Target, a bacterial barstar (barnase inhibitor) domain-containing protein: MATVQLAGDRITDWDSFHTESAQAFGFPDFYGRNMDAWVDCLSYLRDDEGMCRFKLKPKEVLTIEISHSADLHKRLPDLVEDVEFCCTAINDRCEDYGEPPVIELVWK

Starting nanobody, numbered sequentially along the chain: QLQLVESGGGLVQAGGSMRLSCAASRNIANYYTGWHRQAPGKQRELVAKIFTTLTIYADSVKGRFTISRDNTKNTVYLQMNSLKVEDTAVYYCAARESGSSETYWGQGTQVTVSS

The two are predicted to dock like this:
Amino acid sequence: MATVQLAGDRITDWDSFHTESAQAFGFPDFYGRNMDAWVDCLSYLRDDEGMCRFKLKPKEVLTIEISHSADLHKRLPDLVEDVEFCCTAINDRCEDYGEPPVIELVWK
Amino acid sequence: QLQLVESGGGLVQAGGSMRLSCAASRNIANYYTGWHRQAPGKQRELVAKIFTTLTIYADSVKGRFTISRDNTKNTVYLQMNSLKVEDTAVYYCAARESGSSETYWGQGTQVTVSS
């Protein structure tokens, strides 16, 4: 089981979200710091040549825990919405290929 | 600043198909764009949303509706197949630029599915 934590109280804007994400997931130093890049980095979690520190086995799930999430939702609702959209869409793409969901998003 | 104009709505028999179009007044490549609908007496609900190559759908329309986007025409489409009476609603196009908080809405187009 693979789990990564993001501290919602360290996320104060989009810039800090990308900083915290890059650190927590271990994105490469050429990370583009936008949601296209975020999705791209998380699209190869079960591949041999991944874009982050997590390399999942077949059918393994990465759990993304975001703490202090009630406050984050109030402060940055569009960010929360976009993160939810991207995680859902990545999982739906797995289903289109006959694979189980790869990401479990947990708001704590 | 961003104008969205829906078209393609109207009356269709149950089981039929319809395609909605949403023309944007400028480039929407960096936007989350999508469709919402509101049936009489109901709250507005998300139908489908697209960002880059990613799409999501409401459970009630999965397998029947397809959202797509043509960035060269600044247009978002909703292909609706196997229409049901419960799909009757006003359909609204929505767009929000990535990294912003402002959502732009069209004025809506009526879709009526008769049995």

Binding was never measured; all structures and outcomes described here are computational predictions.

## Mutant 1: position 52

The binder was modified by T to H at position 52, in CDR2, and its predicted affinity fell. T52 had rested against target D36. The mutant could not be placed reliably, so a poor fit of the larger ring was only a possible explanation.

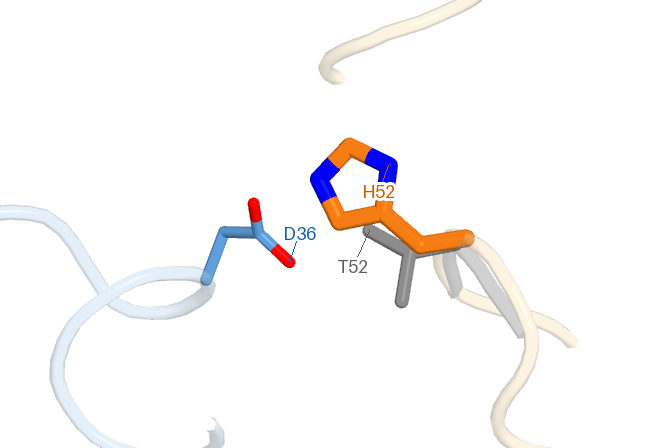
T to H at position 52 beside target D36, with the old side chain gray, the new one orange and target residues blue. These views use one predicted model apiece and draw its polar contacts as dashes; only those that persist from model to model count as bonds in the text.

## Mutant 2: position 32

The predicted consequence of Y to I at position 32, in CDR1, was greatly weakened binding. Y32 had lain against target D82 and F85, a surface that may suit a flat ring better than a branched side chain. No dependable pose was obtained with isoleucine.

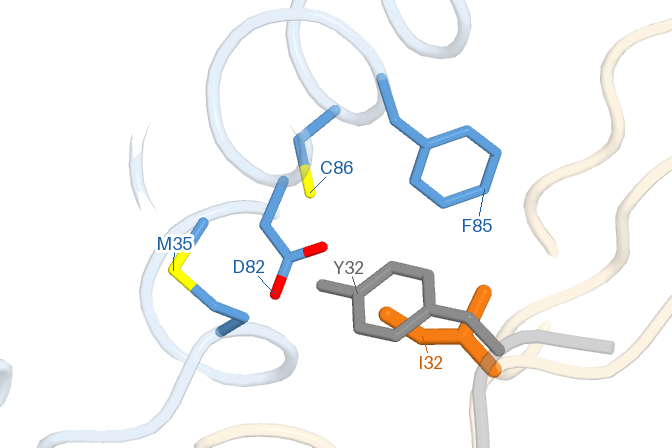
Y to I at position 32, with target M35, D82, F85 and C86.

## Mutant 3: position 56

I to A at position 56, in CDR2, was computed to be strongly unfavorable for binding. I56 had covered target F85, T88 and A89. A methyl group was probably too short to do so, although the mutant's placement was uncertain.

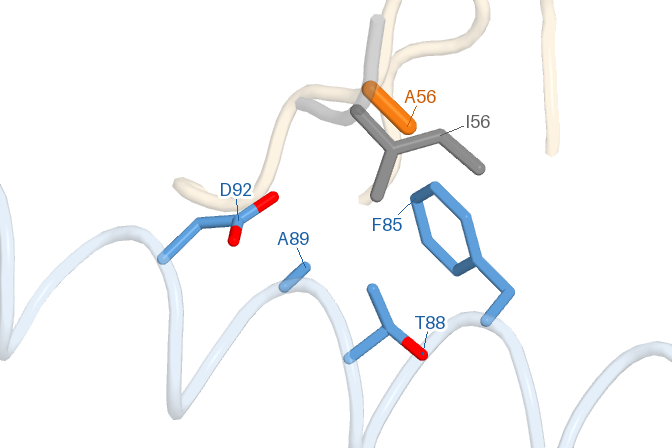
I to A at position 56, with target F85, T88, A89 and D92.

## Mutant 4: positions 53 and 56

Given T to D at position 53 and I to R at position 56, both in CDR2, predicted binding rose. T53 had only grazed target R93, whereas D53 formed a salt bridge with it. R56 kept the contacts with target F85, T88 and A89, presumably through its long aliphatic stem.

Binder F51 also gained contact with target D36 and C86, and binder L54 with target I90, while binder R96 lost its salt bridge to target D78. The new charge pair was a plausible contributor, but neither mutation was tested alone. Both were carried forward in the parent sequence.

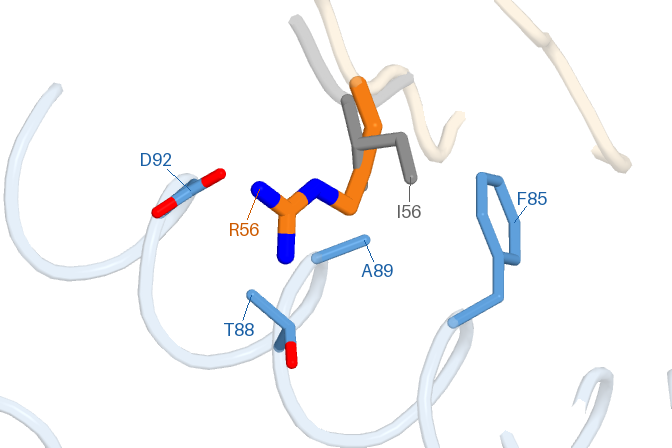
I to R at position 56, with target F85, T88, A89 and D92.

## Mutant 5: positions 51 and 100

Following F to Y at position 51 (CDR2) and S to Y at position 100 (CDR3), predicted affinity decreased relative to the parent sequence. Y51 kept target M35, D36 and F85 and hydrogen-bonded to the D36 backbone, but lost C86. Y100 only skimmed target W14 and D78.

Binder L54 lost target C86 and I90, while binder R96 and S101 gained polar contacts with target D78. These gains may not have repaid the lost hydrophobic packing, though the two mutations' effects could not be separated.

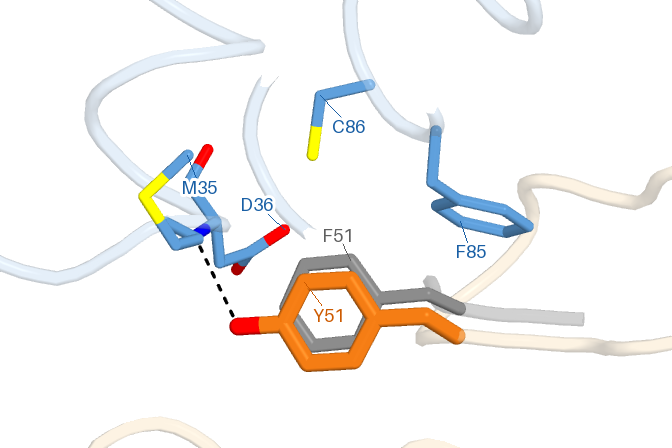
F to Y at position 51, with target M35, D36, F85 and C86.

## Mutant 6: positions 51 and 54

CDR2 was modified by F to Y at position 51 and L to V at position 54, and modelled affinity fell. Y51 hydrogen-bonded to target D36 but left M35 and C86. L54 had reached target V39, F85, C86, A89 and I90; the shorter valine kept only F85 and A89. Binder T52, D53 and R56 also lost their respective interactions with target D36, R93 and T88. Reduced packing was a likely cause, attributable to either mutation or both.

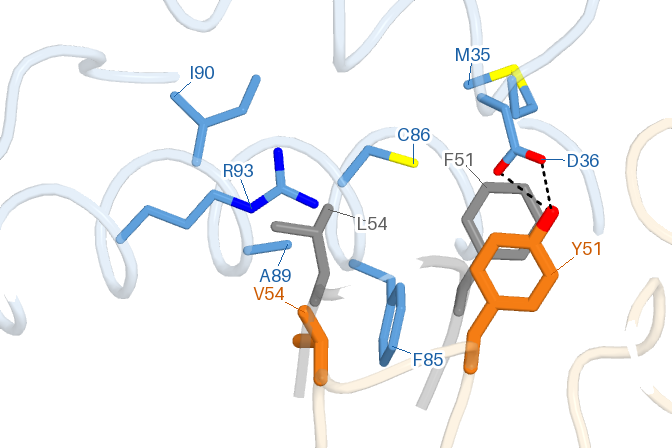
L to V at position 54 and F to Y at position 51, with target residues including M35, D36, F85 and A89.

## Mutant 7: position 98

The consequence of S to D at position 98, in CDR3, was stronger predicted binding. Serine had scarcely reached target M35; aspartate lay against it and hydrogen-bonded to its backbone. Binder R96 regained its salt bridge to target D78, and the binder G99 backbone hydrogen-bonded to target W14.

These gains apparently outweighed the like charge of nearby target D82 and the loss of CDR2 contacts with target C86 and I90. D98 joined the parent sequence.

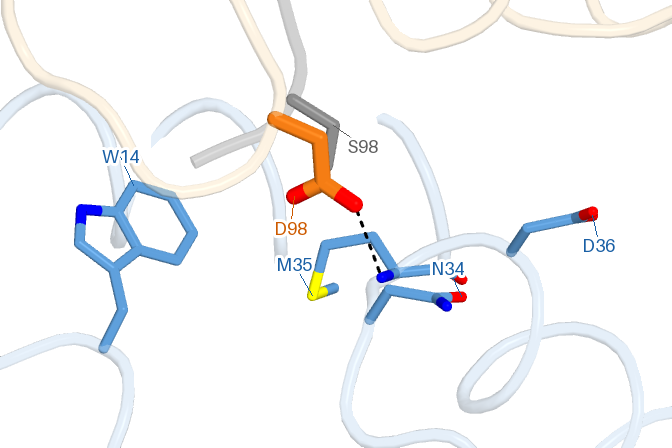
S to D at position 98, with target W14, N34, M35 and D36.

## Mutant 8: position 33

T to V at position 33, in CDR1, was predicted to favor binding. Neither residue contacted the target consistently, and the hydrogen bond from binder G99 to target W14 disappeared, so the contacts did not explain the gain. V33 was retained in the parent sequence.

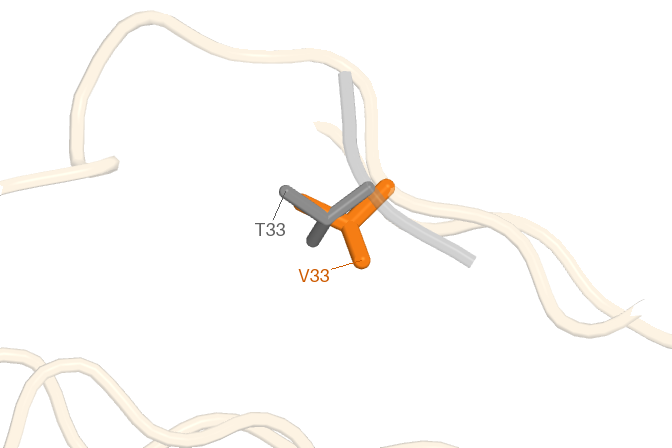
T to V at position 33, with no target residue close enough to be drawn.

## Mutant 9: position 56

Given R to E at position 56, predicted binding stayed about level. Glutamate lost target T88 but still lay against F85. Together with the earlier alanine result, this suggested that reaching F85 mattered more than charge. The parent sequence kept R56.

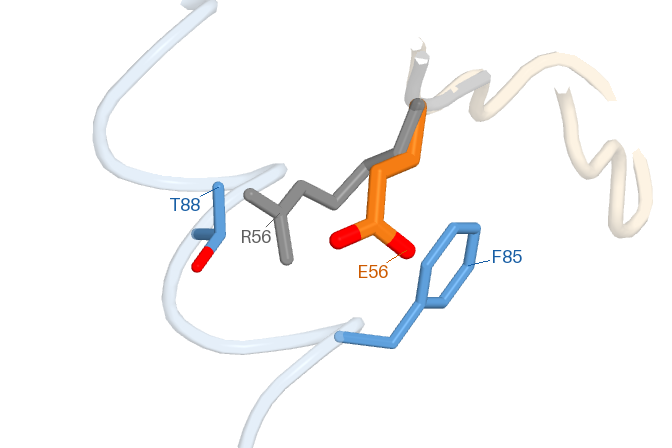
R to E at position 56, with target F85 and T88.

## Mutant 10: position 50

After I to F at position 50, in CDR2, computed affinity decreased relative to the parent sequence. Both residues made only marginal contact with target F85, leaving the decline unexplained.

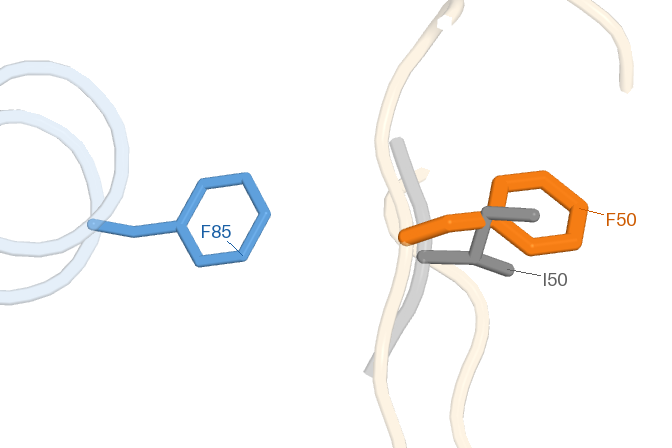
I to F at position 50, with target F85.

## Mutant 11: positions 96 and 99

CDR3 was modified by R to Y at position 96 and G to I at position 99, and predicted affinity fell sharply. R96 had formed salt bridges with target D78 and D82, while G99 had brushed target W14. Loss of the positive charge was a likely cause, but the mutant gave no reliable pose and a contribution from I99 remained possible.

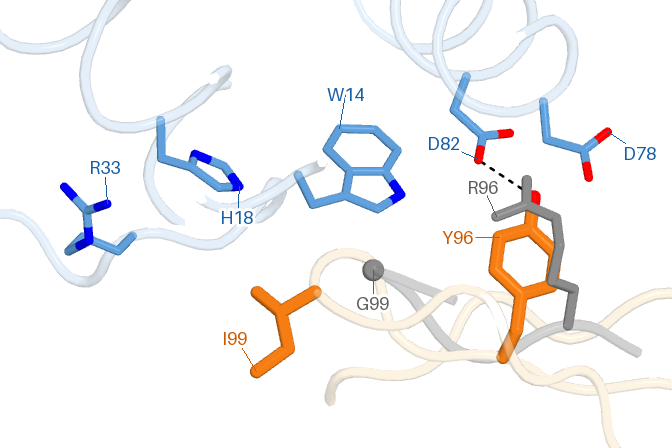
R to Y at position 96 and G to I at position 99, with target residues including W14, D78 and D82.

## Mutant 12: position 96

The modelled consequence of R to Y at position 96 alone was much weaker binding. Tyrosine contacted and hydrogen-bonded to target D82, but lost D78 and could not replace the salt bridges. This mutation therefore sufficed for a large decline, suggesting that the acidic patch needed a positive partner.

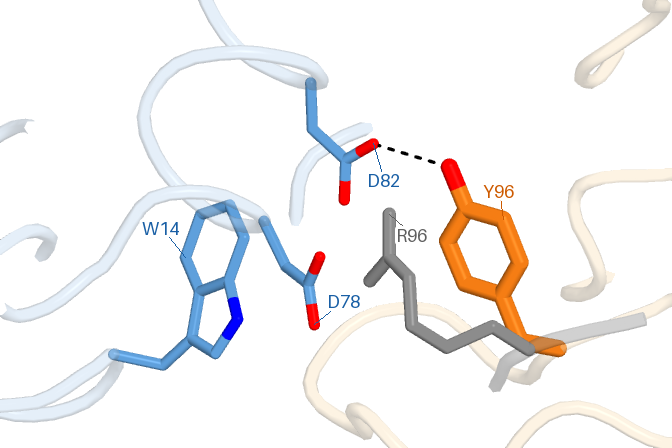
R to Y at position 96, with target W14, D78 and D82.

## Mutant 13: position 32

Y to A at position 32 was unfavorable for predicted binding. Alanine made no persistent contact where the ring had met target D82 and F85. CDR2 contacts also shifted: F51 exchanged target D36 for D82 and C86, T52 gained target M35, and D53 lost its salt bridge to target R93. This rearrangement apparently did not make up for the missing ring.

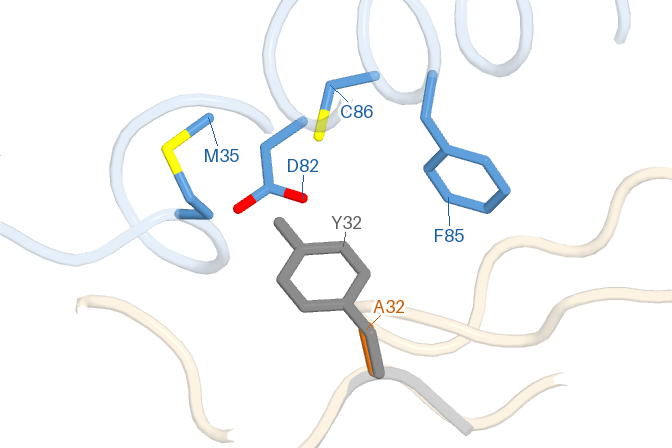
Y to A at position 32, with target M35, D82, F85 and C86.

## Mutant 14: position 98

Given D to F at position 98, predicted binding dropped steeply. A phenyl ring could not reproduce the hydrogen bond from D98 to the target M35 backbone and may have been too bulky, although no trustworthy pose was available to confirm this.

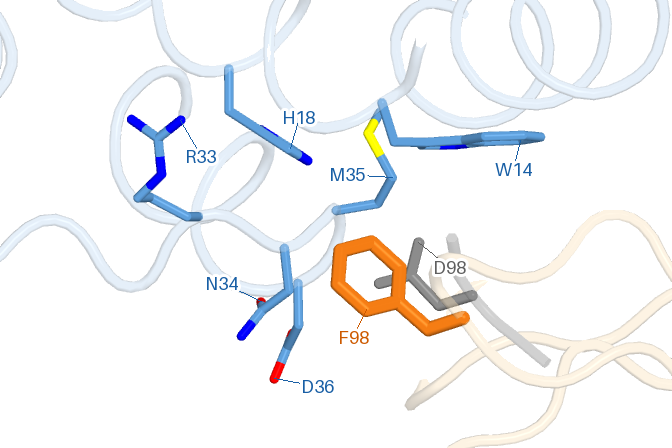
D to F at position 98, overlaid on the parent's pose, with target residues including W14, N34, M35 and D36.

## Mutant 15: position 100

Following S to V at position 100, expected affinity was maintained near that of the parent sequence. Serine had grazed target W14 and D78, and valine grazed only W14. Binder G99 regained its backbone hydrogen bond to target W14 without evident benefit, and S100 was kept.

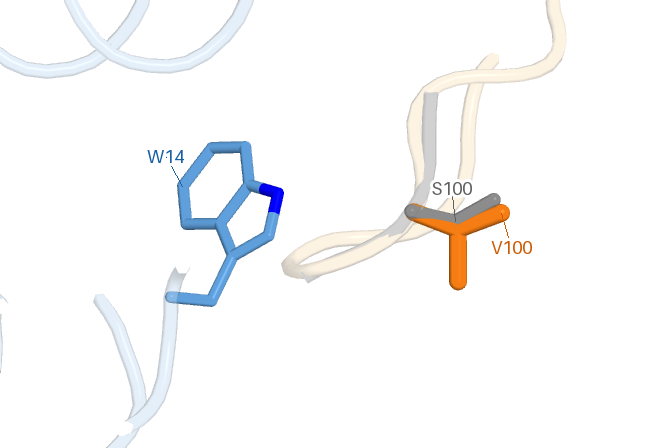
S to V at position 100, with target W14.

## Mutant 16: position 49

The binder was modified by K to V at position 49, in CDR2, and its computed affinity fell. Valine preserved contact with target F85 but lost lysine's salt bridge to target E81, suggesting that packing alone was insufficient here.

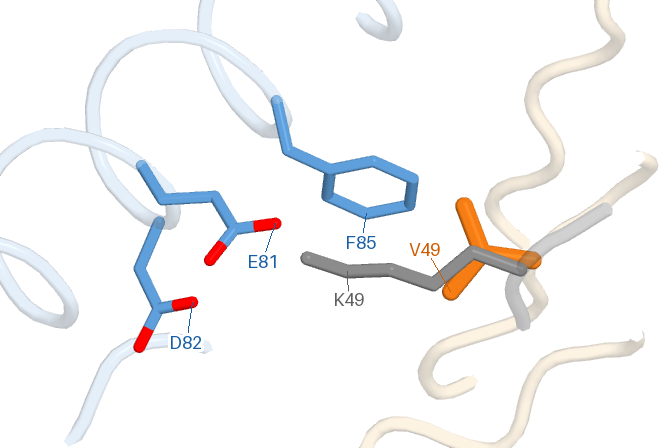
K to V at position 49, with target E81, D82 and F85.

## Mutant 17: position 100

The predicted consequence of S to I at position 100 was essentially preserved binding. Like valine, isoleucine only brushed target W14, consistent with a position at the edge of the interface. The mutation was not carried forward.

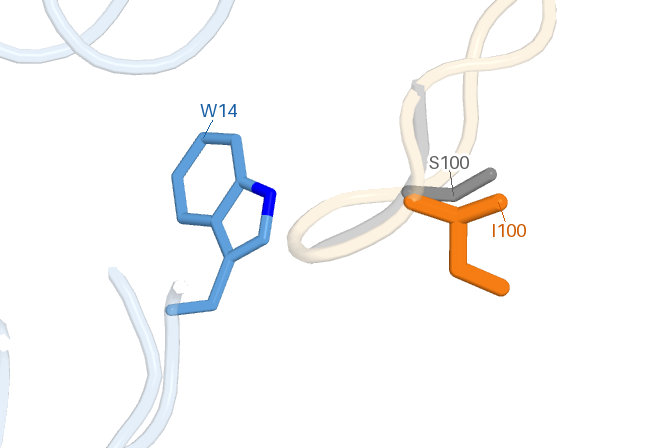
S to I at position 100, with target W14.

## Best sequence and target preferences

Mutant 8 ranked highest, with predicted binding far stronger than that of the starting nanobody. It combined T to V at position 33, T to D at position 53, I to R at position 56 and S to D at position 98.

Its sequence was: QLQLVESGGGLVQAGGSMRLSCAASRNIANYYVGWHRQAPGKQRELVAKIFTDLTRYADSVKGRFTISRDNTKNTVYLQMNSLKVEDTAVYYCAAREDGSSETYWGQGTQVTVSS

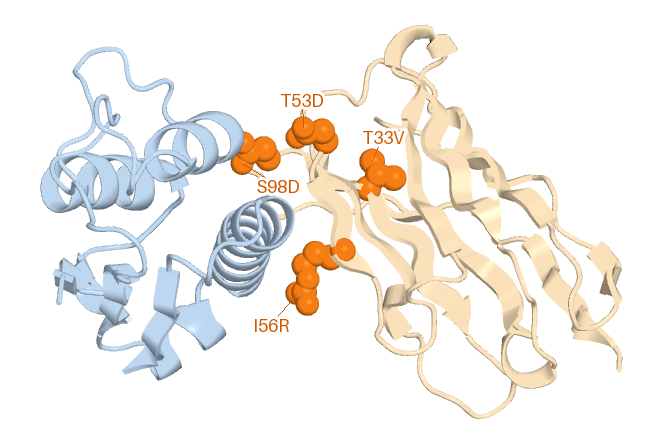
The final complex, with the target pale blue, the binder pale orange and side chains that differ from the start as orange spheres.

The predictions favored hydrophobic packing around target F85, flanked by complementary charges. The packing came from aromatic binder residues Y32 and F51, from L54, and from a side chain at position 56 long enough to reach F85, with either charge tolerated. Positive residues were favored at binder position 49, facing target E81, and especially at position 96, facing target D78 and D82. Aspartate was preferred at binder position 98, against the target M35 backbone, and possibly at position 53, opposite target R93. Binder V33 helped without steady contact, whereas valine or isoleucine at position 100 added nothing evident.

The predictions disfavored removing either positive charge at binder positions 49 and 96, losing the ring at 32, truncating 56 to alanine, or introducing rings at 50, 52 or 98. Tyrosine at 51 and valine at 54 also appeared unfavorable, although both were tested only in double mutants.